User: What surface does this binder cover? The target is a DNA-binding response regulator of the OmpR family from Acidobacteriaceae, and the design is a 94-residue minibinder.

Target: MSQAFQRLSPTDESVDSQLLVFVVDDERLIAMTLSLILTHAGFSTAWFTVPEEALRASVRTAPHLLLSDVAMPTMSGVHLAITMTSRWPTCKVLLLSGQAETADLLCETRGLGFSFRLLSKPIDPSCLLMEIRTILSQPGGRIFPYTE

Starting binder: SRSIIKIIQAIYMIVMRRRARREDKDEEDEEDKEEAEEREFQFQSAEELERALEEAARRATGSSERRELRMLLKALKEDEEIYYELIEVLRRRR

Backbone model:
Amino acid sequence: MSQAFQRLSPTDESVDSQLLVFVVDDERLIAMTLSLILTHAGFSTAWFTVPEEALRASVRTAPHLLLSDVAMPTMSGVHLAITMTSRWPTCKVLLLSGQAETADLLCETRGLGFSFRLLSKPIDPSCLLMEIRTILSQPGGRIFPYTE
Amino acid sequence: SRSIIKIIQAIYMIVMRRRARREDKDEEDEEDKEEAEEREFQFQSAEELERALEEAARRATGSSERRELRMLLKALKEDEEIYYELIEVLRRRR
């Protein structure tokens, strides 16, 4: 017998509010302001300045999108993205990188078998929101079994 | 909350551009240094910014958003250079 919470409301107003974005950036003001921008745009958000904390939090609630800086102490955003998507295969990824690093990161991640979306910093908020909506609207594997 | 989103976006852009310049290591930031030295008139606008952020936090319908706005205000006050740059950006907009 299916759980009552698995029956999603048919209202379209809540679709973006059901989408959870993890924002990871070791620069506190960037992580906080990005999270607020996304919350204002209708997403649920959680922000982290330490990538290991994002991994721990994902055990309680898996994000629909990981939005992460690449260059961070202790763990790169690429390593975070690989780990997150290995645990949560439907989690989408958007990485933010410096201009000088973007081409090398694309080559490196593709050599490892990943095709993460990367954007070069600095990124305008409206452009960032457009990219996020594009990634999240792409068809992906469904976790919720509608036809099983 | 509409005016508050412009403030949040301005903070984001200021910090993001500073971060990008540091990572690029191109030209030094002479403009930022001069702006930091000439902020004598920003204190009045800084108080208005604080009131706007505090009022947005008070008006927030969720306790989570209220908490995040107050944390943002605290973090912003800890970085006076960004605080003064934000005041300048907001003064130029109408």

Expert: It covers a largely hydrophobic target helix running from Arg28 to His40, the neighbouring stretch from Lys121 to Pro125, and an acidic cluster of Asp25, Asp26 and Asp69. The binder's first helix spans all three, while its third helix also rests on the target helix. Every structure and binding effect here is computed, not measured.

User: Is the I8V/R17A/L72I mutant predicted to bind more strongly than the starting design?

Expert: No, it is predicted to bind far more weakly. Binder Val8 keeps the contacts of Ile8 with target Thr33, Leu36 and Ile37, but Ala17 only grazes target Pro122, where arginine rested. Binder Ile72 retains target Met32 and Thr33 while losing Leu36. Thinner packing may be responsible, despite new contacts elsewhere on the target helix. The starting design remains the current lead.

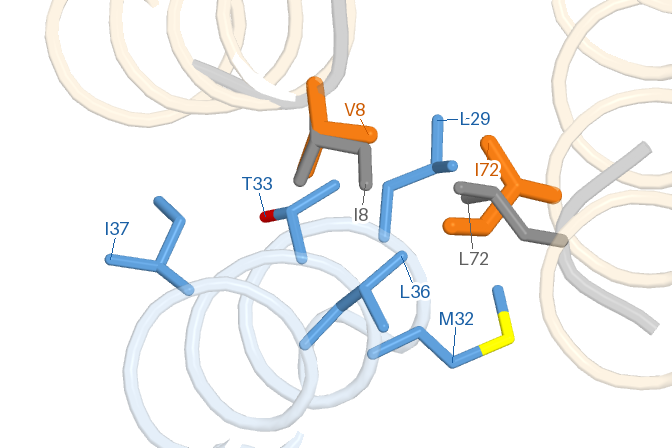
I8V and L72I near target Met32, Thr33, Leu36 and Ile37, with old side chains gray, new ones orange and target residues blue. Dashes in these pictures mark polar contacts in a single prediction; the discussion ignores those that don't recur across predictions.

User: Say whether Y12F/E23K/L76M raises binding.

Expert: It doesn't; it sharply lowers predicted binding. Binder Phe12 still sits among hydrophobic residues but lacks the hydroxyl that bonded to the backbone of target Ile123. E23K removes a salt bridge to target Lys121, and binder position 76 remains peripheral. The binder also shifts, and its Arg19 loses a hydrogen bond to the backbone of target Ala71. The lost polar links may have held it in register.

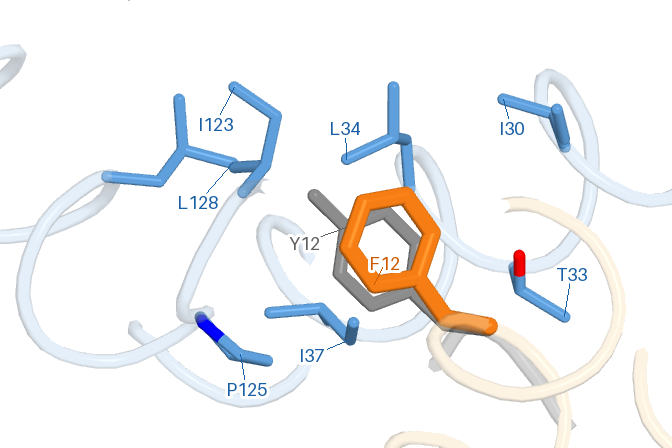
Y12F among target Ile30, Leu34, Ile37, Ile123 and Pro125.

User: Should Y12H/R19I/L69V be considered a downgrade from the current lead?

Expert: Yes, a predicted downgrade. Binder His12 hydrogen-bonds to target Thr33 instead of Ile123. Binder Ile19 touches target Glu27 and Ile30 but cannot replace arginine's salt bridges to the acidic cluster, and the shorter Val69 lets go of target Leu36. Any of these losses could contribute.

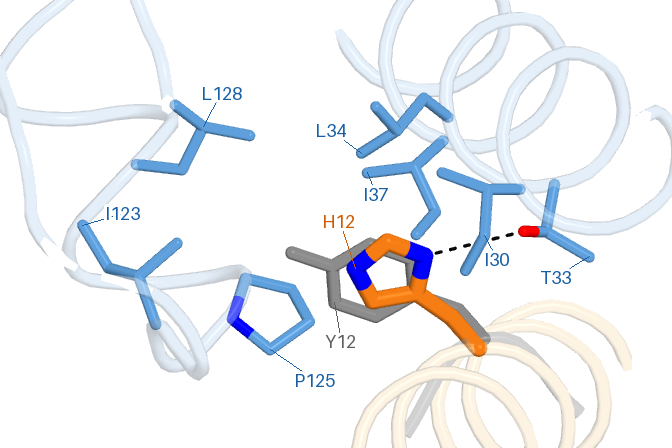
Y12H beside target Ile30, Thr33, Leu34, Ile37 and Ile123.

User: How would I5A/A75R/E78A change the binder's engagement with the target?

Expert: It greatly weakens the modelled engagement. Binder Ala5 cannot reach target Ile37 and His40 as isoleucine did. E78A removes a salt bridge to target Arg28, while A75R places a positive charge beside that same arginine. Lost packing and charge repulsion are both plausible causes.

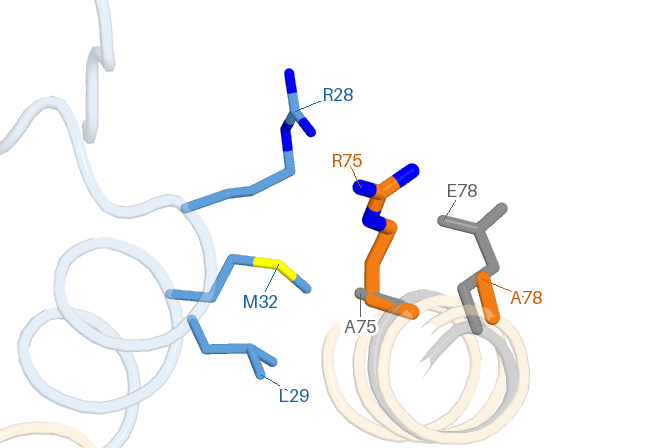
A75R and E78A next to target Arg28, Leu29 and Met32.

User: What outcome would you anticipate from Y12A/I82N?

Expert: A steep decline in predicted binding. The mutant cannot be placed reliably on the target, so its contacts are unknown. Alanine removes the ring that lay against target Leu34, Ile37 and Pro125, along with its hydrogen bond. Binder Ile82 only skimmed target Leu29, making the tyrosine the likelier cause, though the mutations are not separated.

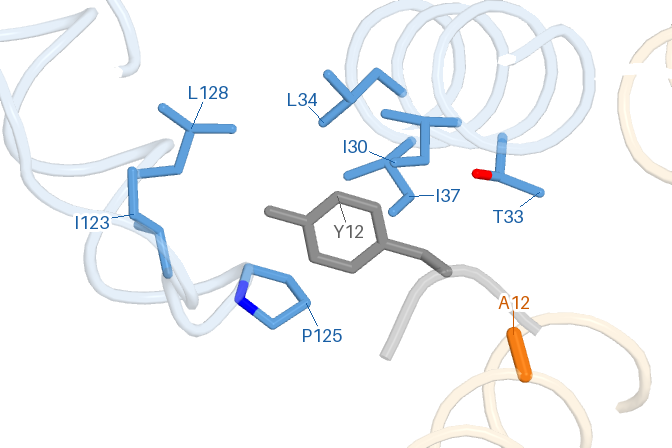
Y12A laid onto the earlier design's pose, with target Leu34, Ile37, Ile123 and Pro125.

User: Is A20V/E68Q predicted to bind more strongly?

Expert: No, the prediction is comparable. Binder Val20 meets target Lys121 and Pro122 as alanine did, and Gln68, like the glutamate, only brushes the target helix. Binder Tyr12 gains target Ile30 while binder Arg17 loses target Pro122. The interface changes little, and neither mutation is kept.

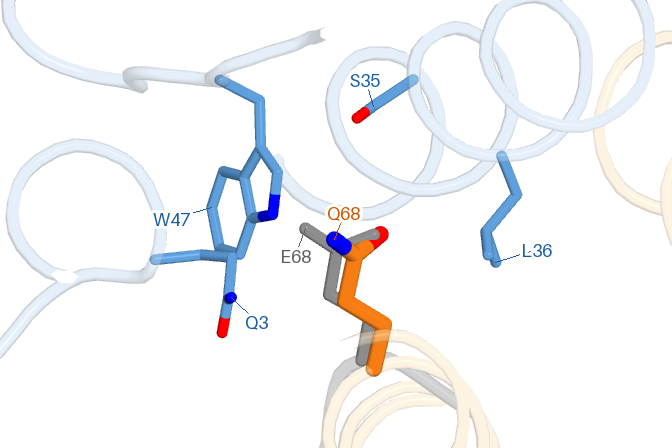
E68Q near target Gln3, Ser35, Leu36 and Trp47.

User: Say whether I5L/Q9E/E68G raises binding.

Expert: It doesn't; computed binding is flat. Binder Leu5 preserves the packing against target Ile37 and His40, and binder Glu9 that against target Ile37 and Pro125, probably because each resembles its predecessor in size. E68G removes a side chain that made only glancing contact. The current lead stands.

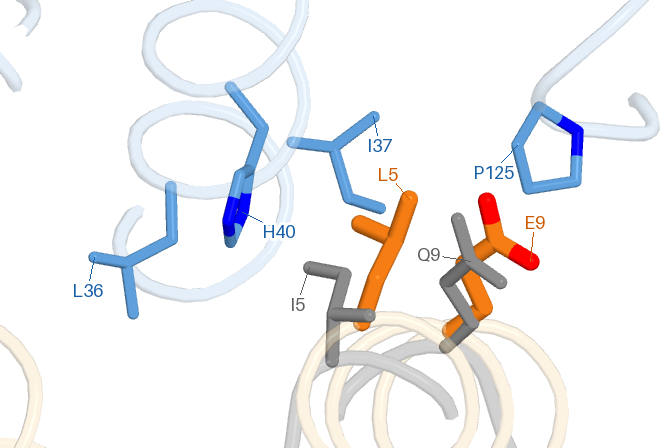
I5L and Q9E with target Leu36, Ile37, His40 and Pro125.

User: Would M13I/V15I count as a downgrade?

Expert: Yes, a large one in the prediction. Binder Ile13 still meets target Pro125, while binder Ile15 keeps target Leu29 and Ile30 but loses Glu27. Nearby, binder Arg19 gains a salt bridge to target Glu27 and loses its bond to Ala71. The new shapes may disturb the seating of the first helix, but these modest changes hardly explain so large a drop.

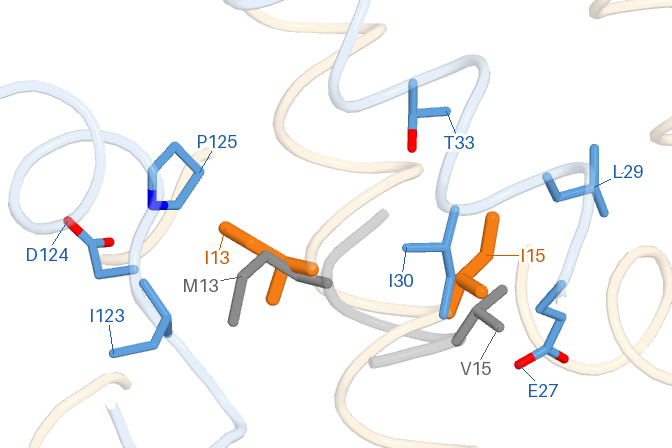
V15I and M13I near target Glu27, Leu29, Ile30 and Pro125.

User: How would I5T/M16K/E23L affect engagement?

Expert: It is expected to weaken it severely, and no dependable bound arrangement emerges. In the current lead, Ile5 covers target Ile37 and His40, Met16 lies against target Ile30, Lys121 and Pro122, and Glu23 pairs with that lysine. Putting a positive charge near target Lys121 while removing its acidic partner could be costly, as could the smaller, polar Thr5 in the binder.

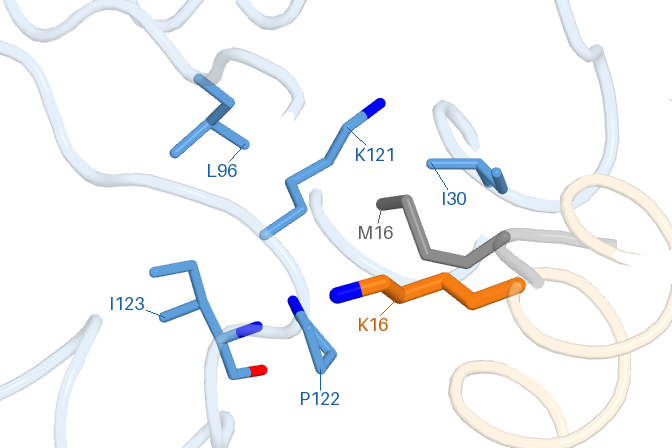
M16K with target Ile30, Leu96, Lys121, Pro122 and Ile123.

User: If the binder carried I11V/M16L, what would you anticipate?

Expert: A large decline in computed binding. Binder Val11 keeps target Thr33, but Leu16 loses target Ile30 while retaining Lys121 and Pro122. The binder's Arg17 also leaves target Pro122, and its Arg19 loses the bond to target Ala71. Branched leucine may fit less well than flexible methionine, although I11V could share the blame.

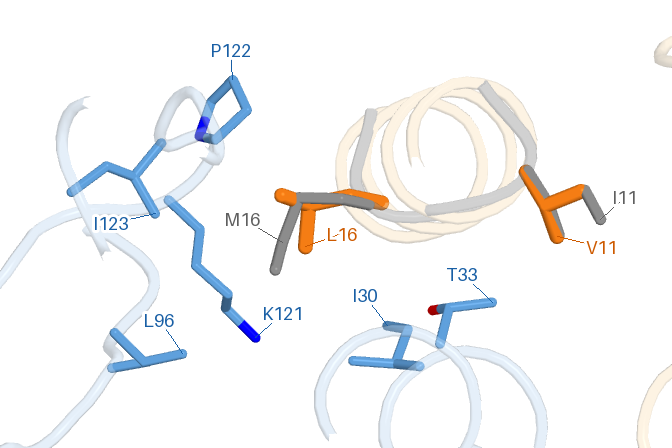
M16L and I11V beside target Ile30, Thr33, Lys121 and Pro122.

User: Is the R19K/S64G mutant predicted to bind more strongly?

Expert: Yes, its modelled binding is stronger. Binder Lys19 keeps the salt bridges to target Asp25, Asp26 and Asp69 and adds packing against Glu27, though the bond to Ala71 goes. Binder Gly64 lightly touches target Leu8, where serine had no lasting contact, and binder Glu68 now meets target Leu8 and hydrogen-bonds to Trp47. The gain could come from either helix. This mutant becomes the current lead.

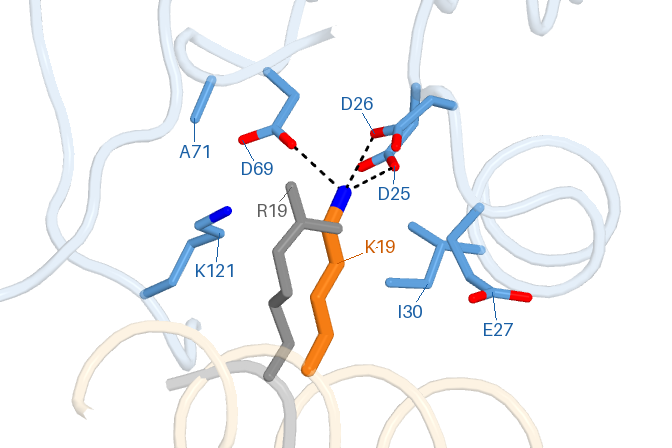
R19K among target Asp25, Asp26, Glu27, Asp69 and Lys121.

User: Say whether M13R/E65Y/I82T raises binding.

Expert: It does, according to the prediction. Binder Arg13 keeps methionine's contact with target Pro125 and adds a salt bridge to Asp124. Binder Tyr65 lies against target Leu8, Leu36 and Thr39, a largely nonpolar patch that probably suits a ring better than the loosely engaged glutamate. Binder Thr82 touches target Leu29, as Ile82 does in the preceding lead. Both the new charge pair and the extra packing may help, and all three mutations carry forward.

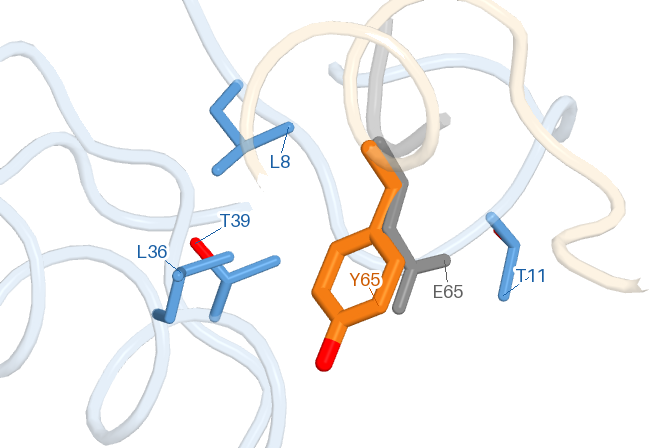
E65Y with target Leu8, Thr11, Leu36 and Thr39.

User: Should I5L/G64K/K77R be considered a downgrade from that lead?

Expert: No, it is predicted to be a lateral move. Binder Leu5 again covers target Ile37 and His40, and position 77 of the binder stays out of contact. Binder Lys64 gains a hydrogen bond to the backbone of target Thr45, perhaps offset as binder Tyr65 and Glu68 leave target Leu8 and the bond to target Trp47 disappears. The mutations are not kept.

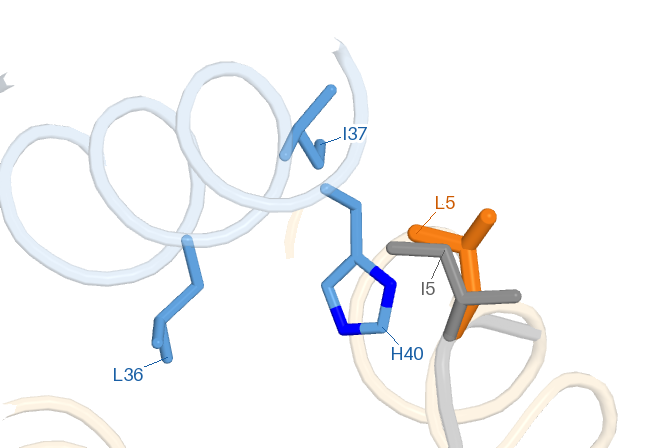
I5L beside target Leu36, Ile37 and His40.

User: How would R13T/V15T/A75G change engagement?

Expert: It weakens predicted engagement. Binder Thr13 loses the salt bridge to target Asp124 and scarcely reaches Pro125. Binder Thr15 loses target Glu27 and brings a hydroxyl to the hydrophobic Leu29 and Ile30, while binder Gly75 gives up packing against target Met32. Each could cost something.

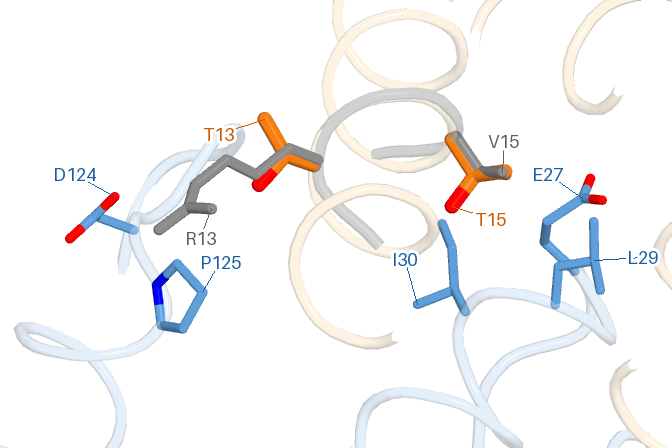
V15T and R13T near target Glu27, Leu29, Ile30, Asp124 and Pro125.

User: What would you anticipate from I5L/D24R/E78R?

Expert: Essentially no change in computed binding. Binder Leu5 keeps isoleucine's contacts, D24R loses a hydrogen bond to the backbone of target Gln99, and E78R loses the salt bridge to target Arg28. Binder Tyr65 trades target Thr39 for packing and a hydrogen bond with His40. Either the lost links matter little or that trade compensates. The current lead is unchanged.

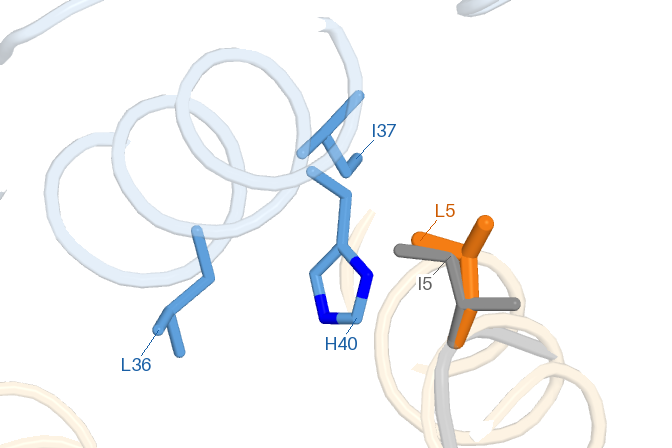
I5L with target Leu36, Ile37 and His40.

User: Is V15A/M71E predicted to bind more strongly?

Expert: No, it is expected to bind more weakly. Binder Val15 nestled against target Glu27, Leu29 and Ile30, whereas alanine only grazes the latter two. Binder position 71 makes slight contact as either residue, so lost packing at position 15 is the likelier explanation.

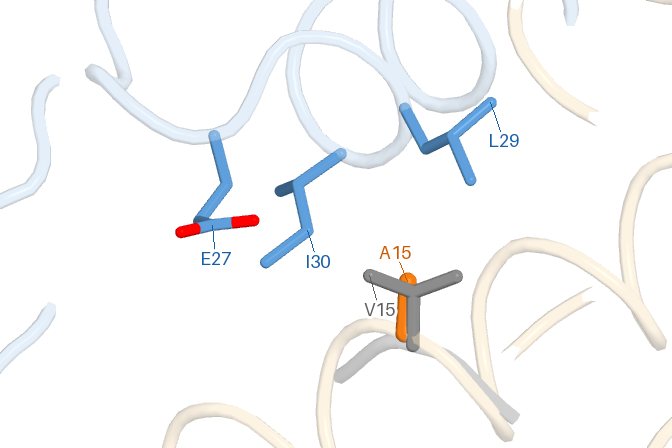
V15A next to target Glu27, Leu29 and Ile30.

User: Say whether S1E/I8Q/A75P raises binding.

Expert: It doesn't; predicted binding falls steeply, and the binder's placement becomes uncertain. Binder Ser1 had no stable contact, but I8Q puts a polar amide where isoleucine met target Thr33, Leu36 and Ile37. Proline may also distort the binder's third helix, where Ala75 rested on target Met32.

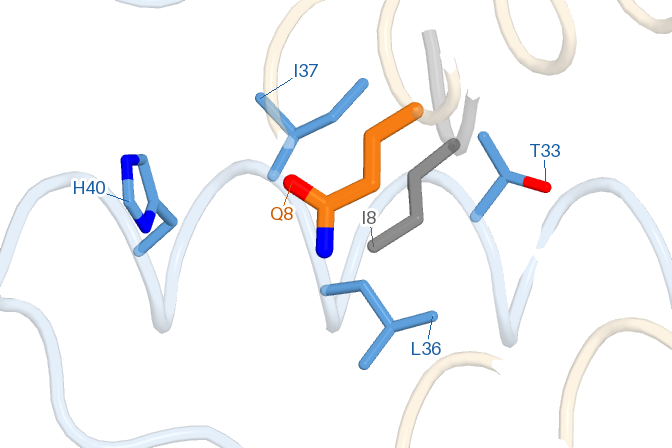
I8Q with target Thr33, Leu36, Ile37 and His40.

User: Would L49I/G64K be a downgrade?

Expert: No, modelled binding stays about level. Binder position 49, in the second helix, is out of contact before and after. Binder Lys64 again bonds to the backbone of target Thr45 while the contacts with target Leu8 and Trp47 go, which suggests an even exchange. Neither mutation is kept.

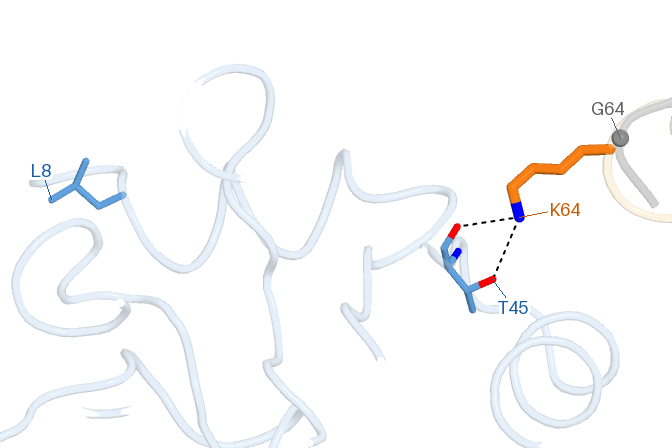
G64K near target Leu8 and Thr45.

User: Which design comes out best, and what does this target want from a binder?

Expert: The best predicted binder is the starting design with M13R/R19K/S64G/E65Y/I82T, and its interface is modelled with confidence.

Final binder: SRSIIKIIQAIYRIVMRRKARREDKDEEDEEDKEEAEEREFQFQSAEELERALEEAARRATGSGYRRELRMLLKALKEDEETYYELIEVLRRRR

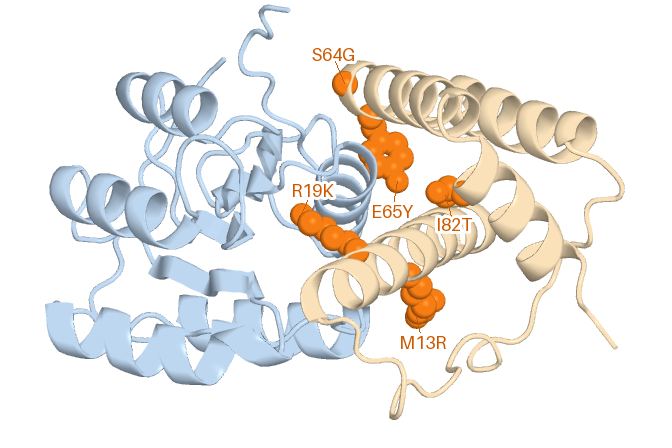
The whole final complex, with the target pale blue, the binder pale orange and side chains that differ from the start as orange spheres.

Because the mutations come in groups, preferences at single positions are inferences. The predictions favor a closely fitted hydrophobic face on the binder, built from Ile8, Ile11, Val15 and Met16 in the first helix and Leu69, Leu72 and a small Ala75 in the third. Binder position 5 accepts isoleucine or leucine. Position 12 fares best as tyrosine, which combines ring packing with a hydrogen bond to the backbone of target Ile123.

Around that face, they favor binder Lys19 at the target's acidic cluster, Arg13 beside target Asp124, Glu23 beside target Lys121, and Tyr65 over target Leu8 and Leu36. Binder positions 9, 20, 24, 64, 68 and 78 appear more forgiving. The predictions argue against shrinking the central hydrophobic side chains, making them polar, putting proline in the third helix, or adding positive charge at binder positions 16, 23 or 75, next to target Lys121 or Arg28. Even conservative swaps on the central face accompany large predicted losses, so shape seems to matter there as well as hydrophobicity.